The binder covered a surface of a Peptidase S24/S26A/S26B/S26C domain-containing protein from Eubacteriales, made up of several β-strands, a short helix and loops near both ends of the chain. Every structure and outcome described here reflects how a prediction model saw the interface, and none was measured in the laboratory.

Target sequence: MERSGGKVDIEACLAAGETVQFPIRGWSMYPFLADGRDQAVVAPAEGTALRRGDVALYRRDGGILVLHRVWRHDAAGLWFVGDNQTAVEGPLRPDQVRGKLTALCRKGRMISADDARYRILSRLWLLARPLRPAISHAVHALRNL

Starting binder sequence: EYIELYDLETGRKFVILADEDQLAALRAWARLPGRTYLVSRPVRTPDGRVERRRFVVKPPPAD

Modelled complex:
């Protein structure tokens, strides 16, 4: 019995230089990461190196770990938004960042965060941020027809 | 619980926290070409205890 009695701590693994794969919970990164469909592969990363469109795992001060997409990195810090949200969170300090999404695992298949199709679609979705409530509303209405 | 993978070429460690099907997660890693991993995963013994076992996972053969 060598593991001392707790859950695996994602933050501690990343601090030790380890890459961690974990199931997606919640819907804030839909449609690119979905609860029950996808798992995130997150590697240690410096917050200072994050650029618009990257997905990062960060710790809110006194709060929870969050996996969201970089909206902007400016002199004030890092600004994040979930793919299923419109409200931008920030500024966060680079030292709040624990890691960066490098891949997602979907239905037994690895999709790199550097995949061209993923990069294009995720960045187009980011640009469409102001329209997301209308798009979601229209999609919901069509399914109910 | 969790699966540890050690990339034998680079020595880097990966940790997989799969809730339900750790074997499916491991299979996704095993499909990556050109990578051989030393895998450490929990195995339930017949008496109900859990112990960690290690084995090598090789990439699939090329066509």
């Amino acid at each position: 019995m060598e593991r001392s009695g707790g859950k695996v701590d994602i933050e501690a693994c990343l601090a030790a230089g380890e890459t961690v794969q974990f199931p997606i919970r919640g819907w804030s990164m839909y449609p690119f990461l979905a609860d029950g469909r996808d798992q995130a592969v997150v590697a240690p990363a410096e917050g200072t190196a994050l650029r618009r469109g990257d997905v990062a795992l960060y710790r809110r001060d006194g709060g929870i770990l969050v996996l969201h997409r970089v909206w902007r990195h400016d002199a004030a810090g890092l600004w994040f938004v979930g793919d299923n949200q419109t409200a931008v969170e920030g500024p966060l300090r680079p030292d709040q960042v624990r890691g960066k999404l490098t891949a997602l695992c979907r239905k037994g298949r690895m999709i790199s965060a550097d995949d061209a199709r993923y990069r294009i679609l995720s960045r187009l979705w980011l640009l469409a941020r102001p329209l997301r409530p209308a798009i979601s509303h229209a999609v919901h209405a069509l399914r109910n027809l | 619980e969790y699966i540890e993978l050690y990339d034998l070429e680079t020595g880097r460690k990966f940790v997989i926290l799969a809730d339900e099907d750790q074997l499916a997660a491991l299979r996704a890693w095993a499909r990556l070409p050109g990578r051989t991993y030393l895998v450490s995963r929990p195995v339930r013994t017949p008496d109900g205890r859990v112990e960690r076992r290690r084995f090598v996972v090789k990439p699939p053969p090329a066509d």

The 63-residue minibinder had four strands and a helix. Each variant was made from, and compared with, the best design up to that point, termed the reference. Residues belong to the binder unless identified as the target's.

The first variant carried F14A, in strand 2. The starting design could not be placed reliably on the target, so F14 had no assignable contacts. Following the swap, predicted binding was enhanced, and the variant became the reference. A14 rested against target T19. The phenyl ring may have been too bulky to let this strand approach the target, whereas a methyl group fitted.

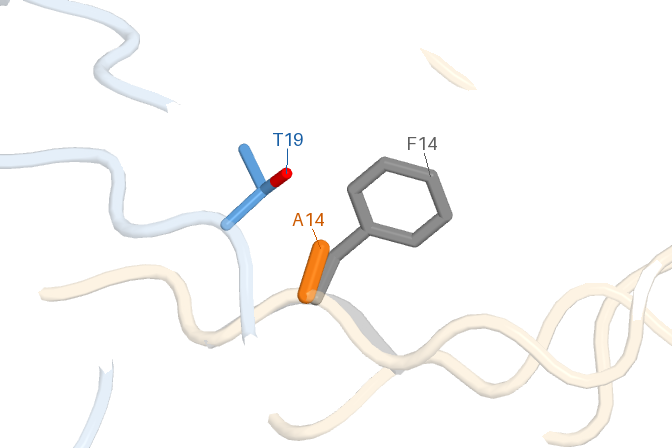
F14A beside target T19, with the old side chain in gray, the new one in orange and target residues in blue. Only one of the repeated predictions is pictured each time, with dashes for its possible hydrogen bonds; some don't hold up in repeat predictions, and the text doesn't count them.

The next variant was E1Q+L17I+A25L+L32F. E1 grazed target G6, and L17 lay against target V8, I10 and F22 while sharing a backbone hydrogen bond with target Q21. In the helix, A25 brushed target Q21 and L32 had no consistent partner. The prediction was for stronger binding, and all four swaps were carried forward. I17 kept the leucine's contacts and added target P23, while F32 settled against target A103, M110 and S112. Q1 and L25 remained marginal. Fuller nonpolar packing at 17 and 32 was a plausible cause, although no swap could be credited individually.

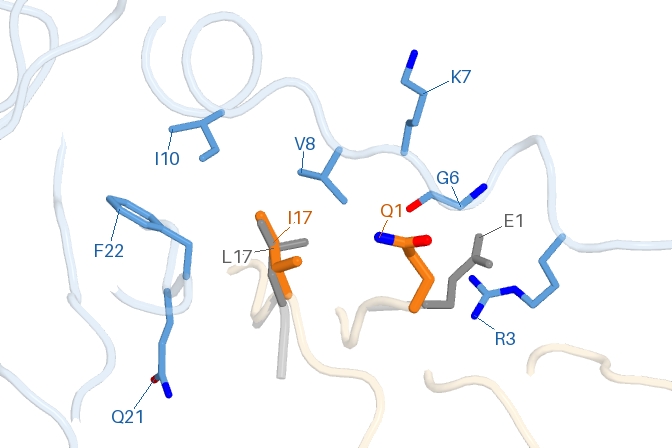
L17I and E1Q with target R3, G6, K7, V8, I10, Q21 and F22.

A28E replaced a helix residue that lightly touched target G108 and M110. Modelled binding trailed that of the reference by a wide margin, and the swap was not kept. E28 lay against target R109 and M110 but formed no salt bridge. In this background, the carboxylate may have lost some hydration without gaining a compensating polar interaction.

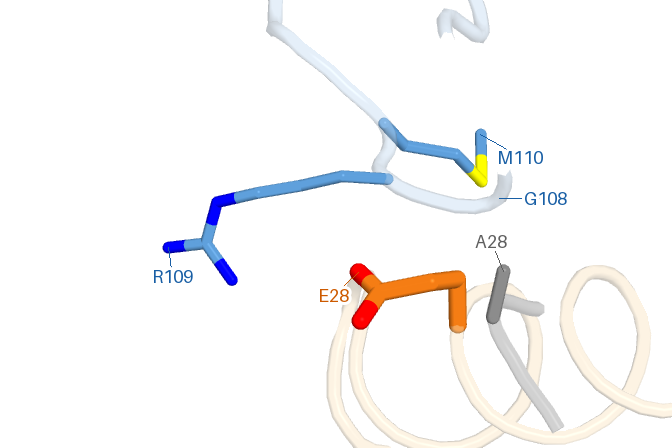
A28E with target G108, R109 and M110.

S40T changed a strand 3 residue with no sustained target contact. Following this swap, predicted binding was greatly reduced, and the reference stood. The variant had no dependable placement on the target. The contacts did not explain this, though the added methyl group might have disturbed packing within the binder.

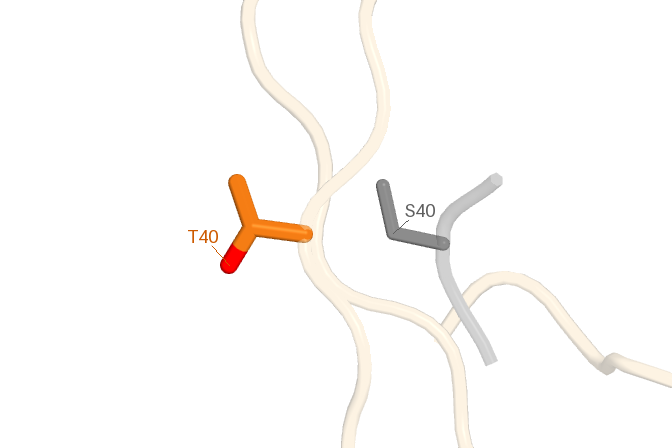
S40T overlaid on the earlier design's pose, with no target residue near enough to draw.

V56K altered a strand 4 residue that also lacked a regular target partner. The computed effect was weaker binding, so valine was retained. K56 likewise made no lasting contact. Any cost was probably indirect, since lysine favors β-structure less than valine does and adds a charge.

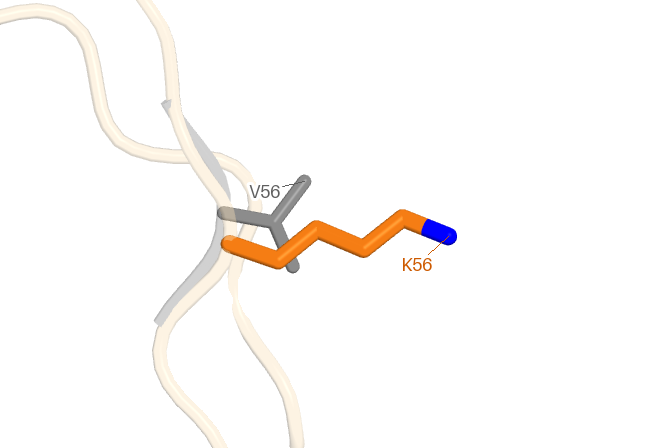
V56K, with no target residue near enough to draw.

Q1Y+V15Q+L25Y+V50W followed. V15 packed against target V8 and made backbone hydrogen bonds to target T19 and Q21, pairing strand 2 with a target strand. Q1 grazed target G6 and K7, L25 grazed target Q21, Q39 and C105, and V50 had no stable contact. Predicted binding fell far behind that of the reference, and the set was discarded. No reliable complex emerged. A polar side chain at 15 may have suited target V8 poorly, but any of the three new aromatic residues could also have been responsible.

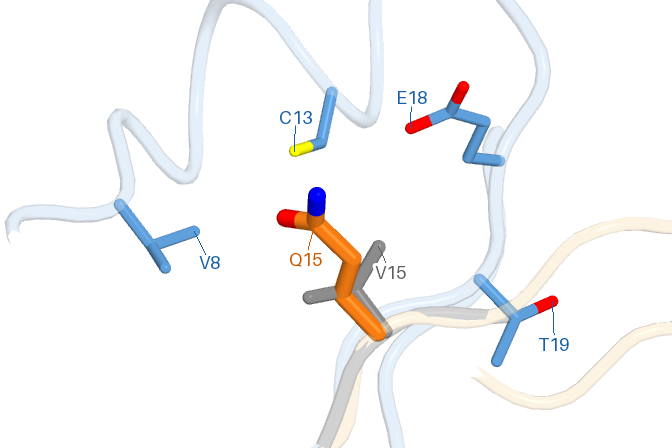
V15Q overlaid on the earlier design's pose, with target V8, C13, E18 and T19.

In Y2L+K13H+I16H+R52W, three of the replaced residues were at the interface. Y2 lay against target G6 and V8, and I16 against target Q21. K13 formed a salt bridge with target E18 and a backbone hydrogen bond with target T19, while R52 had no persistent contact. After these swaps, modelled binding was sharply reduced, and none was kept. The binder's position became uncertain. Histidine, being shorter than lysine and mostly neutral, would be unlikely to sustain the salt bridge, but that effect could not be separated from the other changes.

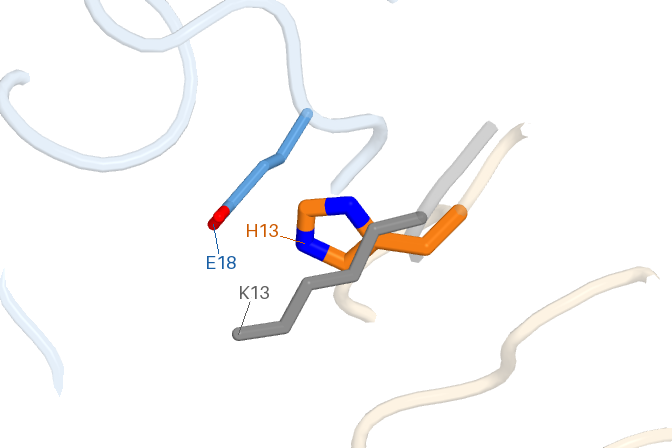
K13H overlaid on the earlier design's pose, with target E18.

Q1W+V15S+W29Y changed the peripheral Q1, the V15 that covered target V8, and helix residue W29, which hydrogen-bonded to target Q21 and packed against target V41. The prediction was for much weaker binding, leaving the reference in place. The variant could not be positioned with confidence. Serine offers little nonpolar surface, and tyrosine presents its hydrogen-bond donor at a different position from tryptophan. Either could have mattered, as could the large ring at position 1.

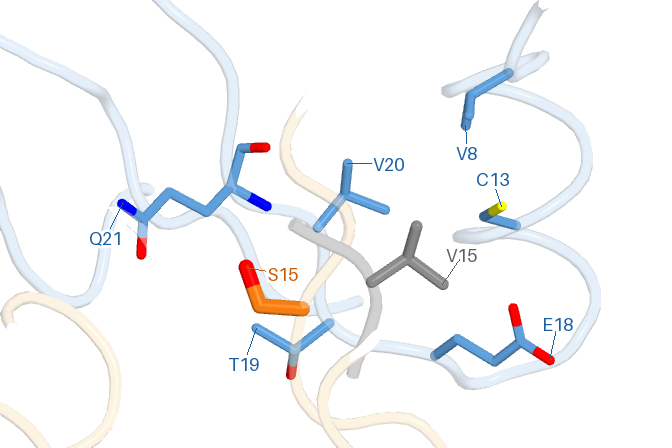
V15S overlaid on the earlier design's pose, with target V8, C13, E18, T19, V20 and Q21.

Y6E+L26A+A28E combined swaps at Y6 and L26, neither of which consistently touched the target, with the earlier swap at A28, beside target G108 and M110. Predicted binding far surpassed that of the reference, and this variant took its place. E28 now packed against target G108, R109 and M110, formed a salt bridge with target R109 and accepted a hydrogen bond from the backbone of target M110. E6 and A26 stayed out of contact. Elsewhere, Y2 gained a hydrogen bond to the backbone of target R3, R31 came close to the like-charged target R109, and K13 lost its salt bridge to target E18. Because A28E alone had been strongly unfavorable, the gain depended on one or both accompanying swaps. They may have adjusted the helix so that the carboxylate could reach its partners.

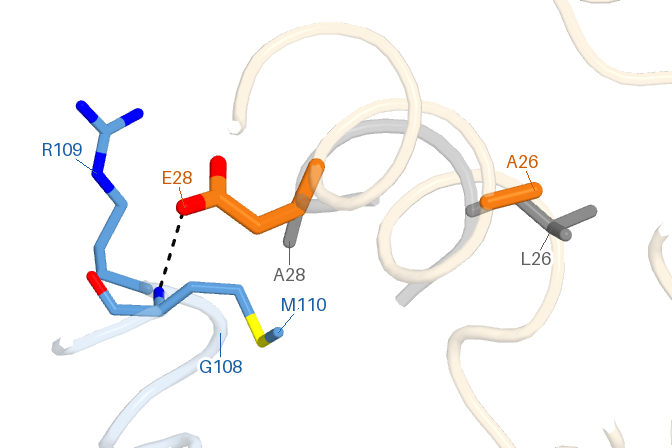
A28E and L26A with target G108, R109 and M110.

V15E+I16H+W29M replaced the side chains lying against target V8 (V15), target Q21 (I16) and target T19 and V41 (W29), the last of which also hydrogen-bonded to target Q21. Following these swaps, computed binding was much reduced, and they were dropped. No trustworthy pose remained. Glutamate would place a charge next to a nonpolar residue, histidine favors strands less than isoleucine, and methionine lacks the indole NH, so each was a possible cause.

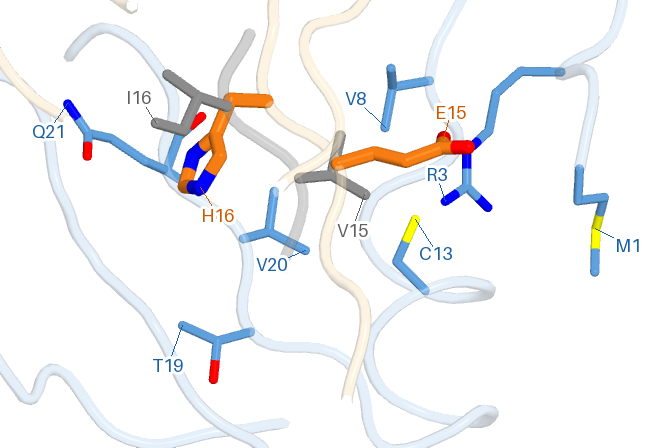
V15E and I16H overlaid on the earlier design's pose, with target M1, R3, V8, C13, T19, V20 and Q21.

Q1Y was then tested alone, at a position that only skimmed target G6. The predicted result was a large loss of binding, and glutamine was retained. Y1 had no stable target contact, and the neighboring Y2 no longer packed against target G6. These small changes hardly accounted for so large an effect. The result did show that the earlier losses with an aromatic residue at position 1 could not safely be blamed on position 15.

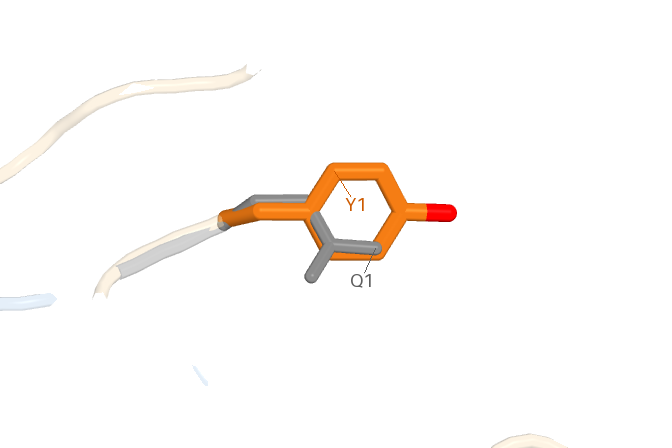
Q1Y, with no target residue near enough to draw.

A14G removed the methyl group that rested on target T19. Modelled binding lagged far behind that of the reference, which was unchanged. The binder no longer had a well-defined placement. Glycine would give up the side-chain contact and make the pairing strand more flexible. Together with F14A, this suggested that the position needed a side chain, but a small one.

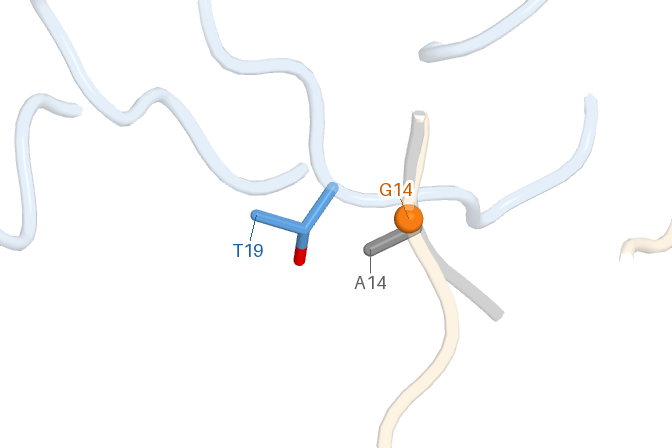
A14G with target T19.

P33N changed a helix residue with no regular target contact. Following the swap, predicted binding was enhanced, and the variant became the reference. N33 did not engage the target either, but I17 gained packing against target V20, and F32 regained contact with target A103. Releasing proline's backbone constraint may have let the adjacent F32 seat more fully.

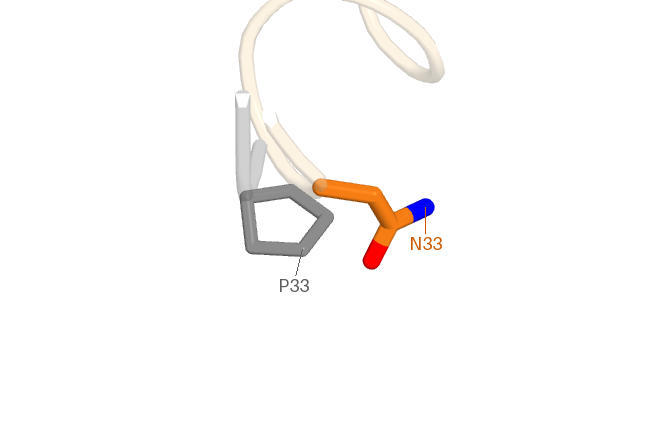
P33N, with no target residue near enough to draw.

F32H replaced the ring lying across target A103, M110, I111 and S112. The prediction showed essentially no change in binding, and phenylalanine was kept. H32 contacted only target M110 and S112, while E28 picked up packing against target G108. A smaller, more polar ring apparently covered enough of this patch.

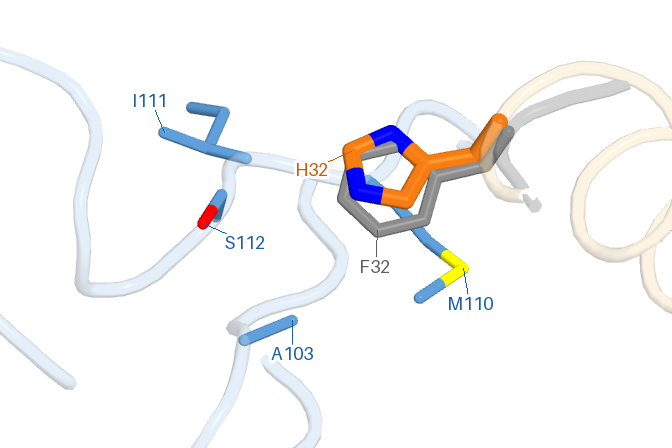
F32H with target A103, M110, I111 and S112.

V15I lengthened the side chain resting on target V8, at the residue whose backbone paired with target T19 and Q21. Predicted binding resembled that of the reference, so valine stayed. I15 preserved these interactions and also reached target R3. Both residues are nonpolar and β-branched, which probably made them interchangeable here.

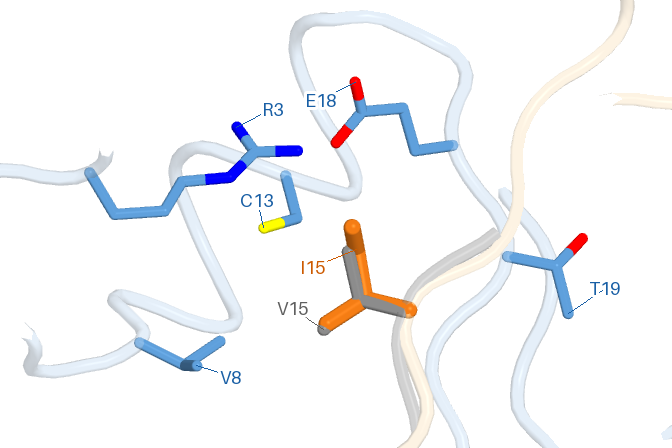
V15I with target R3, V8, C13, E18 and T19.

E4N+V15I+I17Y+E28N repeated that swap beside target V8 and added three others. E4 formed a salt bridge with target R3. I17 nestled among target V8, I10, V20, F22 and P23, with a backbone hydrogen bond to target Q21. E28 packed against target R109 and M110 and retained its hydrogen bond to the latter's backbone, though no longer a salt bridge. After these swaps, modelled binding was greatly reduced, and the set was rejected. No convincing complex was obtained. Since V15I alone had been neutral, the likelier causes were crowding by tyrosine at 17 or the removal of either carboxylate.

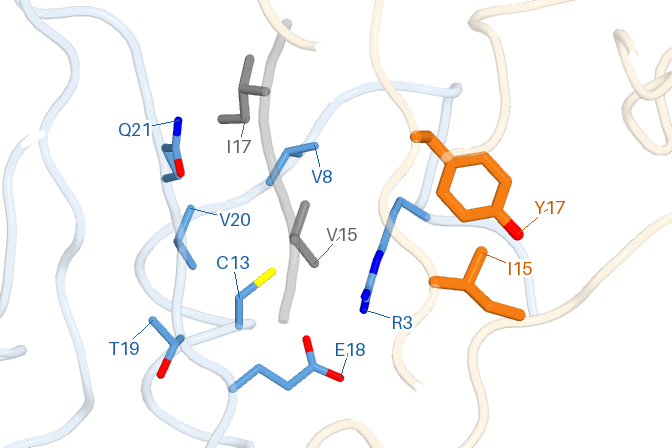
I17Y and V15I overlaid on the earlier design's pose, with target R3, V8, C13, E18, T19, V20 and Q21.

L25E+E28D+R31Q+R52M mainly affected the helix. L25 brushed target Q21, Q39 and C105, E28 engaged target R109 and M110, R31 lay against target R109 despite their like charges, and R52 grazed target E2. The computed effect was much weaker binding, and the reference was retained. E25 formed hydrogen bonds to target Q21 and Q39, but D28 kept only its packing against target M110, and Q31 and M52 had no lasting contacts. Aspartate may have been too short to reach the target backbone. The new hydrogen bonds and the removal of a like-charge pair evidently did not offset the combined losses.

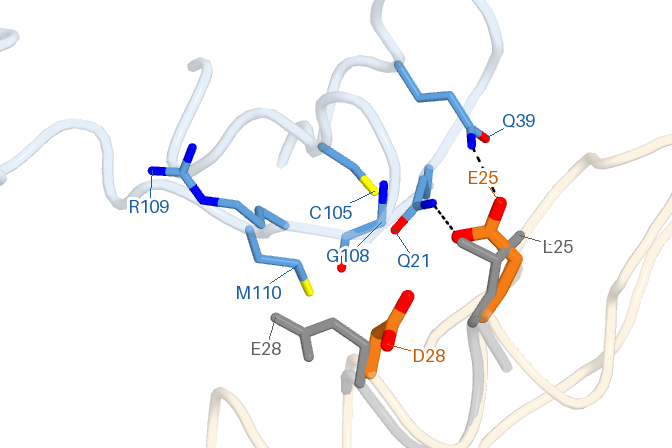
E28D and L25E with target Q21, Q39, C105, G108, R109 and M110.

E28Y changed only the glutamate that lay against target R109 and hydrogen-bonded to the backbone of target M110. Predicted binding trailed that of the reference, and the swap was not adopted. Y28 packed only against target G108, and R31 was no longer close to the charge of target R109. The ring probably could not replace a well-positioned carboxylate as a hydrogen-bond acceptor.

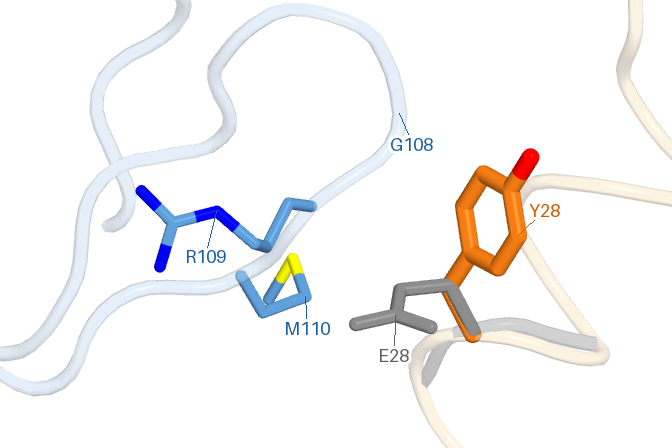
E28Y with target G108, R109 and M110.

The best design overall was therefore the reference established by P33N, which carried E1Q+Y6E+F14A+L17I+A25L+L26A+A28E+L32F+P33N relative to the start. Its predicted binding was far better than that of the starting design, and its interface was modelled with confidence.

Final binder sequence: QYIELEDLETGRKAVIIADEDQLALAREWARFNGRTYLVSRPVRTPDGRVERRRFVVKPPPAD

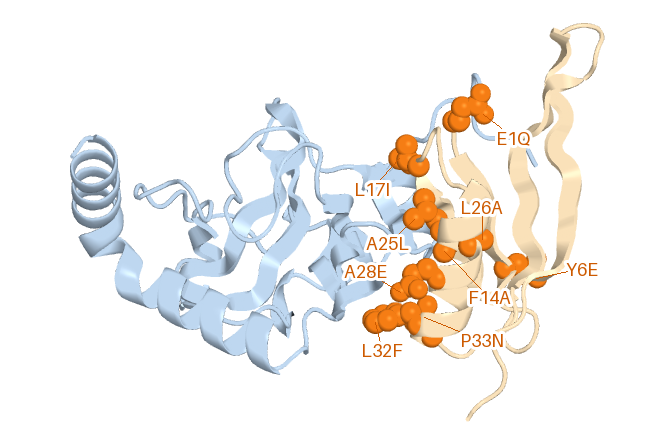
The whole final complex, with the target in pale blue, the binder in pale orange and side chains that differ from the start as orange spheres.

Taken together, the predictions favored a binder that paired strand 2 with the target strand at T19 and Q21, through the backbone of residues 13, 15 and 17. Along this strand they favored alanine at 14 against target T19, valine or isoleucine at 15 against target V8, and isoleucine at 17 among target V8, I10, V20, F22 and P23. K13 and I16 lay against target E18 and Q21, respectively, and Y2 and E4 engaged target R3, although none of these four was tested alone.

The helix supplied the other part of the interface. W29, changed only in combination with other residues, covered target T19, V41 and M110 and hydrogen-bonded to target Q21. Position 32 accepted phenylalanine or histidine over target M110 and S112. Glutamate was favored at 28, beside target R109 and bonded to the backbone of target M110, but only once Y6E+L26A accompanied it, and asparagine was preferred to proline at 33.

The predictions argued against phenylalanine or glycine at 14, tyrosine at 1 or 28 and, less certainly, polar residues at 15, a bulky ring at 17 or a shorter side chain at 28. They also disfavored S40T and V56K, showing that positions without direct target contact could not be assumed free to vary.